User: The target is a bacterial transcription regulator, a PadR N-terminal domain-containing protein.

Target sequence: MVNKISSDLLRGHTDTIILKLLQSGDKYGYEISKLIHANSGGEYELKEATMYSSLKRLEHDGNITSYWGDETQGGRRKYYKVTARGRETYELNKENWESAKRILDHLL

Starting antibody Fv: VH: EVQLVQSGAEVKKPGSSVKVSCKASGGTIGDYYVSWVRQAPGQGLEWMGGIWATYGEINYAQKFQGRVTITADESTSTAYMELSSLRSEDTAVYYCARGRTFFSFALASWGQGTLVTVSS VL: NFMLTQPHSVSESPGKTVTISCTRSSGSIKNYGVYWYQQRPGSAPTTVIYRYNKRPSGVPDRFSGSIDSSSNSASLTISGLKTEDEADYYCQSLPNSSPGLVFGGGTKLTVL

Predicted structure:
């Protein structure tokens, strides 16, 4: 599937996007990818490898934690949960983006 | 606008424990990340740990791991910090502090401080 | 596992401008937030700057914050100094990968 927006324009924002999604509740990986596709209006599909690389980094840096959910017929799902640190990281990243947008609006 | 009111000053002997309370005046305490920060006489600020009770998150600074216990009682809007095995270097003013928003590490409201003196 | 370094003291006359620096020893200053606290003698700290350059309600606009990525530092600038600004000032930032708060050593501001 071809993304309707260049992935280069969204590069570097994967961590922030995931942190935003987790603020509404704990989620597992497939759920995260589905929501990104839906919330972008079908214009962006986050590759599985990129998503799990971001999740690993976010957990290593203390921005999320993970736990195994209850066993289901399809096995156990790994859930991701935003930490208080992770919510602050989201706000810091959002501030950096808003500054960059303001600068680009002046330059373009 | 939230006031954080802490329990009164305490004098303790080495080897004992102290439990300091921090009551929020204007709402639930568990929806906010509450930090505990201490200040020894003439020294700077030192983070000890914090709790985000509604979400089941408790964190301790490595220096205090094993001696500090942080809890919260949602029904009374009160957080607690208990420090055990007290030493003379634990003499300090102990502050609770909370963010402006539910999840913020940006400390906006500070309690008045609780002086804990450890002497023989 | 990093340090925030502040000058031990600064002084300046009423009406003038002072700048207090805060240098981060590792990790980029722009990634972890910068927060500034004022502590008058005998009182609890109060927040004067959060998230680099934002002022809480009630903090005068003569308090401002900035960062300089090239020196990996932040600055608190106080213009139009008043005698009531005499206090200790602490910067604070987030650690690279642990849940906590790291404070600078503090700067004593004297208004002469």
């Amino acid at each position: 599937m071809v993304n309707k927006i260049s992935s280069d324009l969204l590069r570097g924002h994967t961590d922030t996007i995931i942190l935003k999604l987790l603020q509404s509740g704990d989620k597992y990986g497939y759920e995260i990818s589905k929501l990104i596709h839906a919330n972008s209006g079908g214009e962006y599909e986050l590759k599985e490898a990129t998503m799990y690389s971001s999740l690993k980094r976010l957990e290593h840096d203390g921005n999320i934690t993970s736990y195994w959910g209850d066993e289901t017929q399809g096995g156990r799902r790994k859930y991701y949960k935003v930490t208080a640190r992770g919510r602050e990281t989201y706000e810091l990243n959002k501030e950096n983006w808003e500054s960059a947008k303001r600068i680009l609006d002046h330059l373009l | 606008e939230v006031q954080l009111v802490q329990s009164g000053a305490e004098v303790k002997k080495p080897g004992s424990s102290v439990k300091v309370s921090c009551k929020a005046s204007g709402g639930t305490i568990g929806d906010y990340y509450v930090s505990w920060v201490r200040q020894a006489p003439g020294q700077g600020l030192e983070w000890m740990g914090g709790i985000w009770a509604t979400y089941g998150e408790i964190n301790y600074a490595q220096k205090f791991q094993g001696r500090v216990t942080i809890t919260a009682d949602e029904s009374t809007s009160t957080a607690y910090m208990e420090l055990s095995s007290l030493r003379s270097e634990d003499t300090a003013v102990y502050y609770c502090a909370r963010g402006r928003t539910f999840f913020s590490f940006a400390l906006a409201s500070w309690g008045q401080g609780t002086l804990v003196t450890v002497s023989s | 596992n990093f340090m925030l370094t502040q000058p031990h003291s600064v002084s300046e006359s009423p009406g003038k401008t002072v700048t207090i620096s805060c240098t981060r020893s590792s990790g980029s200053i722009k990634n972890y937030g910068v927060y500034w606290y004022q502590q008058r003698p005998g009182s609890a700290p109060t927040t004067v700057i959060y998230r680099y350059n934002k002022r809480p309600s009630g903090v005068p606009d003569r308090f401002s914050g900035s960062i300089d990525s090239s020196s990996n530092s932040a600055s608190l600038t106080i213009s139009g100094l008043k005698t009531e600004d005499e206090a200790d000032y602490y910067c604070q930032s987030l650690p690279n990968s642990s849940p906590g708060l790291v404070f600078g050593g503090g700067t004593k501001l004297t208004v002469l």

Model: All structures and binding outcomes here are computer predictions, not measurements.

User: With each chain numbered sequentially, light-chain S98 hydrogen-bonds through its backbone to target R85. What would you expect S98V to do to binding strength, if anything?

Model: Probably nothing: the candidate is predicted to bind about as well as the start, which remains the parent. Valine keeps the bond to target R85, presumably because it needs no serine hydroxyl.

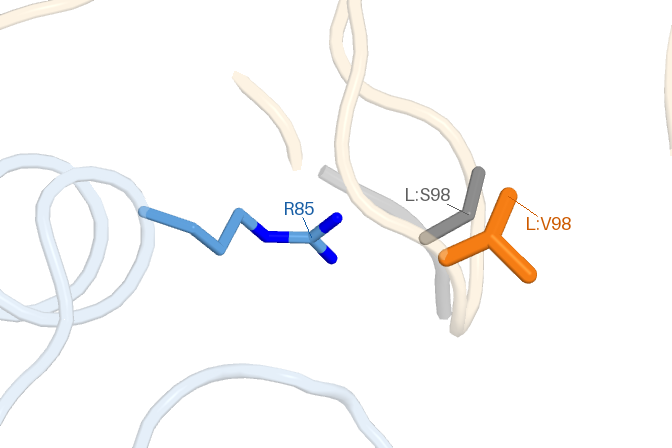
Light-chain S98V beside target R85, with the old side chain gray, the new one orange and the target's residues blue. Here and below, any dashes link polar atoms that lie close in one sampled model; only those that persist from model to model count as bonds in the text.

User: Heavy-chain F103, in CDR-H3, rests against target R87 and E91. Does F103S sacrifice binding strength?

Model: No, predicted strength improves, and this candidate becomes the parent. Serine still meets target R87 but gives up the packing on E91. An aromatic ring may be a poor match for this charged patch.

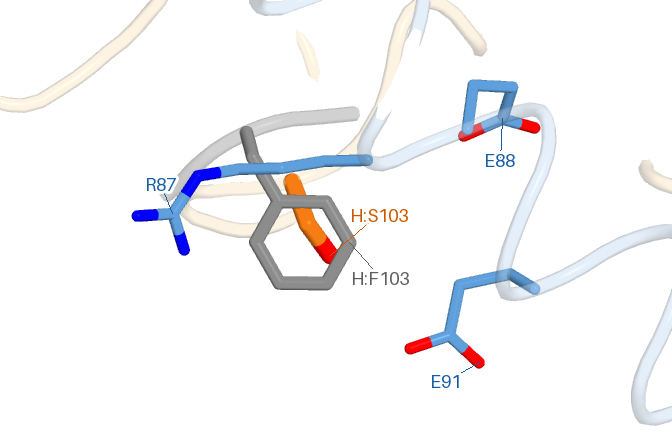
Heavy-chain F103S with target R87, E88 and E91.

User: Heavy-chain S103 now lies against target R87. Say whether S103D hurts or helps binding.

Model: It hurts predicted binding badly, so serine stays. The candidate has no reliable bound arrangement to inspect, but repulsion from target E88 and E91 could outweigh any attraction between aspartate and R87.

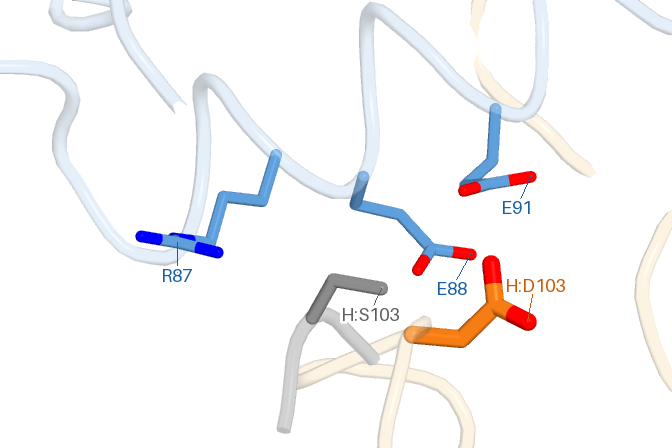
Heavy-chain S103D laid onto the parent's pose, with target R87, E88 and E91.

User: Heavy-chain E57, in CDR-H2, touches target T83 and hydrogen-bonds to the backbone of A84. What would you expect from E57L?

Model: Much weaker predicted binding, so the parent stands. The antibody cannot be placed on the target with confidence. Leucine's side chain cannot accept a hydrogen bond, so the mutation probably removes an anchor at target A84.

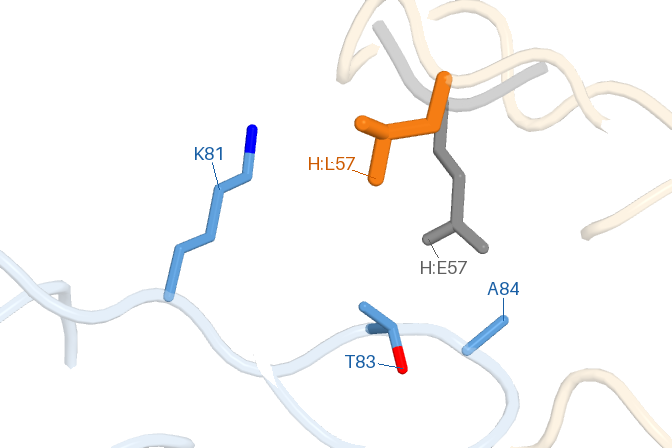
Heavy-chain E57L overlaid on the parent's pose, with target K81, T83 and A84.

User: Light-chain Y35 hydrogen-bonds to target E88. Does Y35W cost binding strength?

Model: Yes, predicted strength falls, and tyrosine is kept. Tryptophan presses against target E88 without the hydrogen bond. Although light-chain R51 gains a salt bridge to target E95, that apparently cannot replace a hydroxyl well placed to meet the carboxylate.

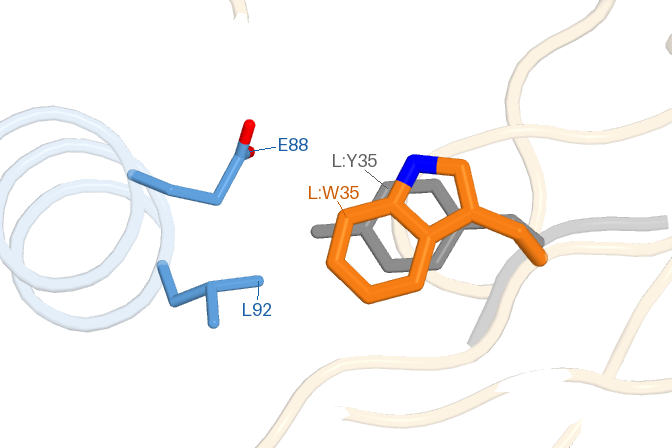
Light-chain Y35W with target E88 and L92.

User: Back at heavy-chain S103, which contacts target R87, does S103K hurt or help?

Model: Neither, by prediction, and the parent is unchanged. Lysine only grazes target R87 and gains no salt bridge. The position evidently has room for a long, flexible side chain, so size alone is unlikely to explain its preferences.

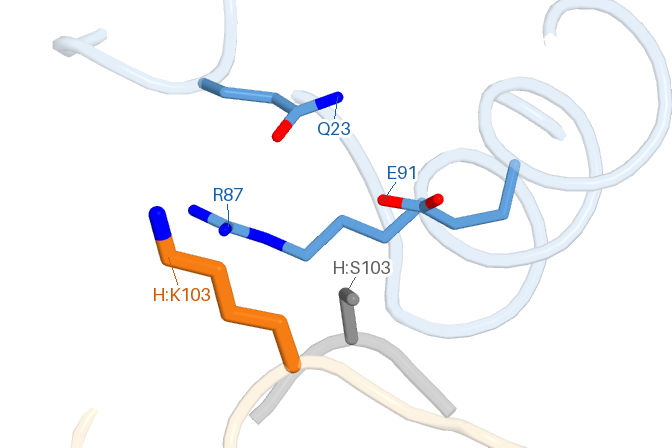
Heavy-chain S103K with target Q23, R87 and E91.

User: Heavy-chain E57 still sits against target T83 and bonds to the A84 backbone. What should E57F do to binding, if anything?

Model: It is expected to weaken binding greatly, so glutamate stays. No dependable pose emerges. With both leucine and phenylalanine faring so poorly, the likely lesson is that hydrophobic bulk cannot substitute for this carboxylate and its hydrogen bond.

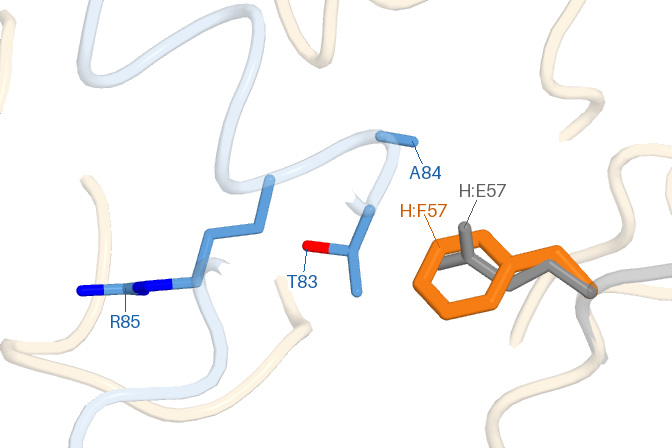
Heavy-chain E57F superimposed on the parent's pose, with target T83, A84 and R85.

User: Light-chain G33, in CDR-L1, just brushes target L92. Does G33S sacrifice strength?

Model: No, predicted strength is about preserved, though the mutation is not carried forward. Serine lightly touches target E88 and L92. Light-chain R51 moves its salt bridge from target E88 to E95 and leaves E91, while light-chain K30 loses its backbone bond to target N96. Meanwhile, heavy-chain F102 meets target E91, and the heavy-chain S104 backbone bonds to target E88. These gains and losses may cancel.

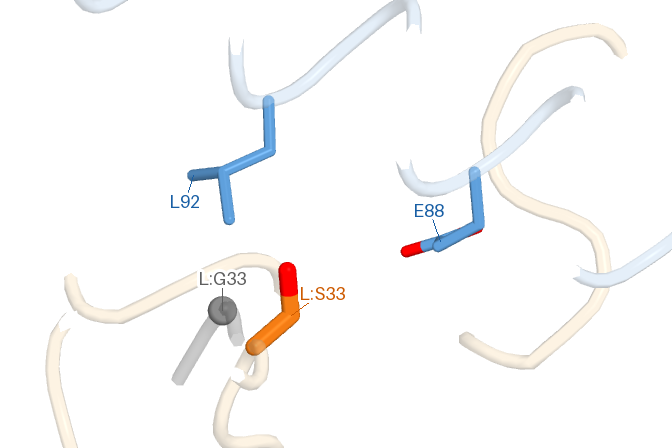
Light-chain G33S with target E88 and L92.

User: Light-chain S98, in CDR-L3, has its backbone bond to target R85. Say whether S98G hurts or helps.

Model: It helps predicted binding, giving a new parent. Glycine keeps that bond and adds a backbone-to-backbone hydrogen bond with target D61. It can adopt conformations that are difficult for serine or valine, which plausibly lets the loop reach this partner.

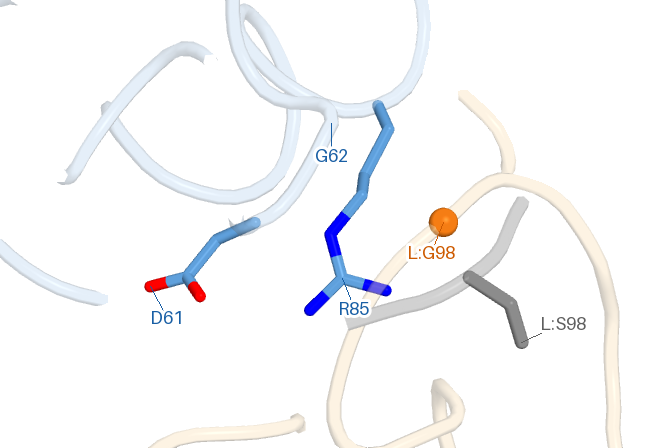
Light-chain S98G with target D61, G62 and R85.

User: Heavy-chain F105, in CDR-H3, packs against target A84, R85 and E88. How would you expect F105M to affect binding?

Model: It is predicted to strengthen it, and the candidate becomes the parent. Methionine touches the same residues, so the contacts alone do not explain the gain. Perhaps a flexible nonpolar chain fits the helix surface better than a rigid ring.

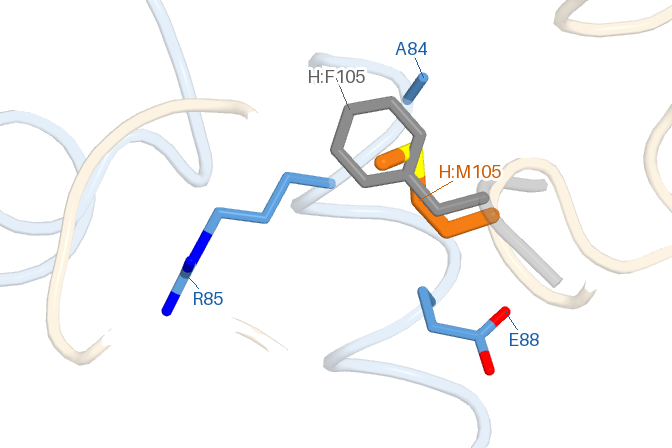
Heavy-chain F105M with target A84, R85 and E88.

User: Light-chain L94, in CDR-L3, leans on target R85. Does L94F give up binding strength?

Model: Yes, computed binding weakens, and leucine stays. Phenylalanine reaches target E88 as well as R85, and heavy-chain E57 gains packing with target A84, but light-chain N96 loses its backbone bond to target R85. The ring may disturb how the loop holds that arginine.

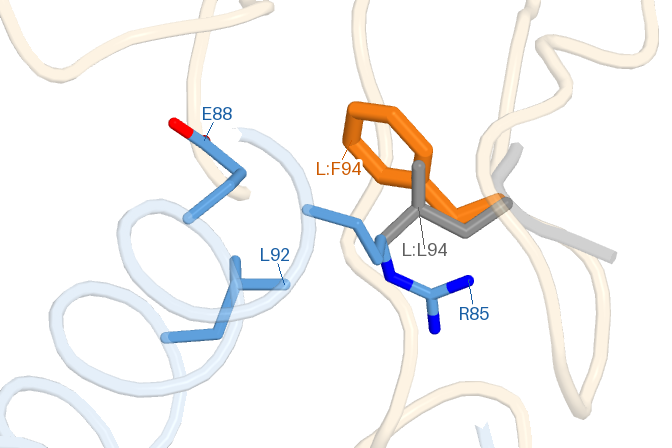
Light-chain L94F with target R85, E88 and L92.

User: Heavy-chain S104, in CDR-H3, contacts target A84. Does S104P hurt or help?

Model: It helps in the prediction and is carried into the parent. Proline lies against target A84, R87 and E88. The heavy-chain M105 backbone gains a hydrogen bond to target E88, and heavy-chain E57 packs against target A84. Proline's ring probably adds contact surface while holding the loop in a suitable shape.

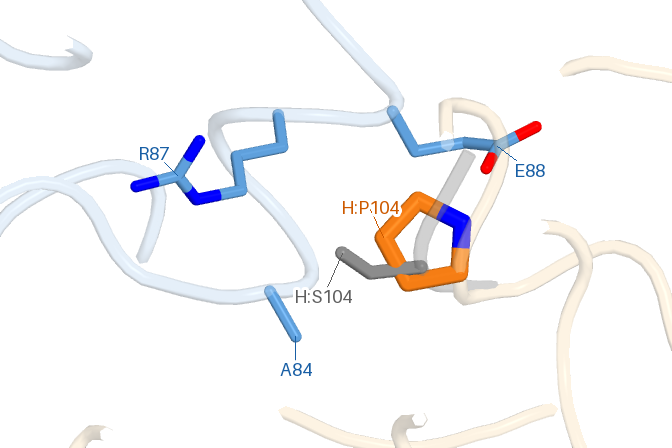
Heavy-chain S104P with target A84, R87 and E88.

User: Heavy-chain T101, also in CDR-H3, makes no lasting target contact. What, if anything, would T101K do to binding?

Model: Probably nothing: predicted binding is similar, and the parent stands. Lysine finds no steady partner either, suggesting its charge is too distant to matter. Elsewhere, heavy-chain W52 gains packing with target T83, while heavy-chain E57 loses its packing with target A84.

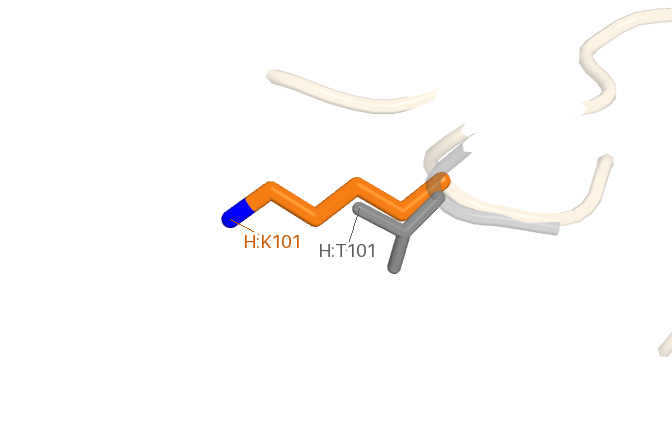
Heavy-chain T101K, with no target residue close enough to be drawn.

User: In the current parent, heavy-chain S103 hydrogen-bonds to target E88. Does S103G sacrifice strength?

Model: No, modelled strength holds about level, and the parent keeps serine. Glycine only skims target E88 and E91, but E88 gains a backbone hydrogen bond from heavy-chain A106 and a salt bridge with light-chain R51. These may compensate for the missing hydroxyl.

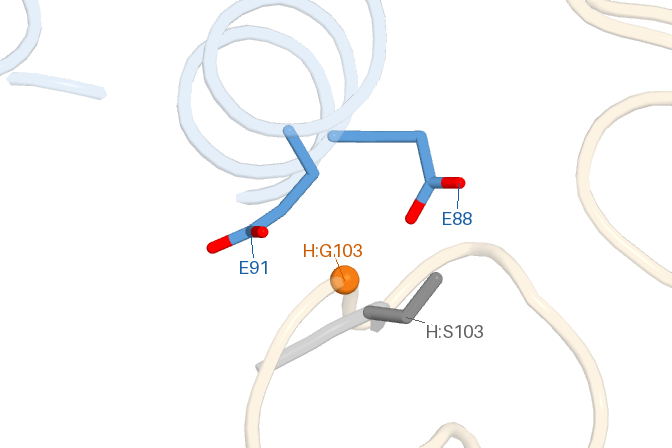
Heavy-chain S103G with target E88 and E91.

User: Light-chain Y32, in CDR-L1, makes glancing contact with target R85 and L92. Say whether Y32L hurts or helps.

Model: Neither, as predicted, so tyrosine stays. Leucine touches the same residues just as faintly, suggesting a peripheral position. Light-chain K30 gains packing with target N96, while light-chain L94 loses it with target R85.

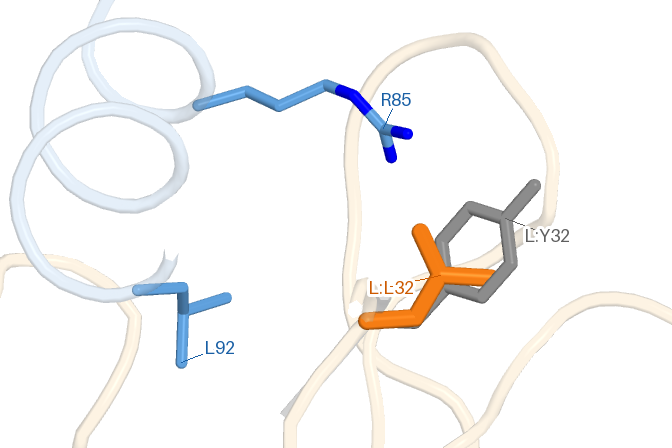
Light-chain Y32L with target R85 and L92.

User: Which candidate is best overall?

Model: The one combining heavy-chain F103S+S104P+F105M with light-chain S98G. Its predicted binding is far better than the start's, and its interface is modelled with confidence.

Its sequence: VH: EVQLVQSGAEVKKPGSSVKVSCKASGGTIGDYYVSWVRQAPGQGLEWMGGIWATYGEINYAQKFQGRVTITADESTSTAYMELSSLRSEDTAVYYCARGRTFSPMALASWGQGTLVTVSS VL: NFMLTQPHSVSESPGKTVTISCTRSSGSIKNYGVYWYQQRPGSAPTTVIYRYNKRPSGVPDRFSGSIDSSSNSASLTISGLKTEDEADYYCQSLPNSGPGLVFGGGTKLTVL

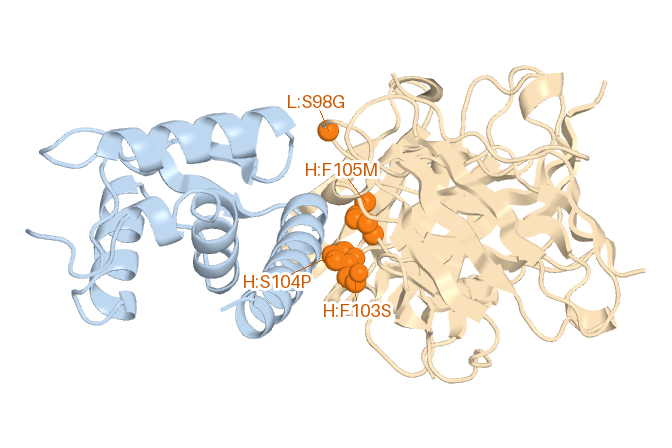
The whole final complex, with the target pale blue, the binder pale orange and side chains that differ from the start as orange spheres.

User: What does this target want from a binder?

Model: The predictions favor close packing and well-placed hydrogen bonds along the target helix running from A84 to N96. At its beginning, they favor glutamate at heavy-chain 57, bonded to the target A84 backbone. Around target A84, R87 and E88, they favor proline at heavy-chain 104 and a flexible methionine at 105, with the light-chain Y35 hydroxyl bonded to target E88.

Target R85 is held by the backbone of light-chain P95, N96 and G98. Glycine at light-chain 98 also reaches target D61, and leucine suits light-chain 94. Heavy-chain Y33, W52 and Y55 add aromatic packing around target A84 and R87, while light-chain R51 and K54 form salt bridges with target E95, though no candidate tests these residues.

The predictions argue against hydrophobic replacements at heavy-chain 57 and aspartate at heavy-chain 103 most of all. At 103, serine, lysine and glycine are all acceptable. They also disfavor phenylalanine at heavy-chain 103 and 105 or light-chain 94, and tryptophan at light-chain 35. On this charged helix, extra bulk appears to be worth less than a good fit that preserves the hydrogen bonds.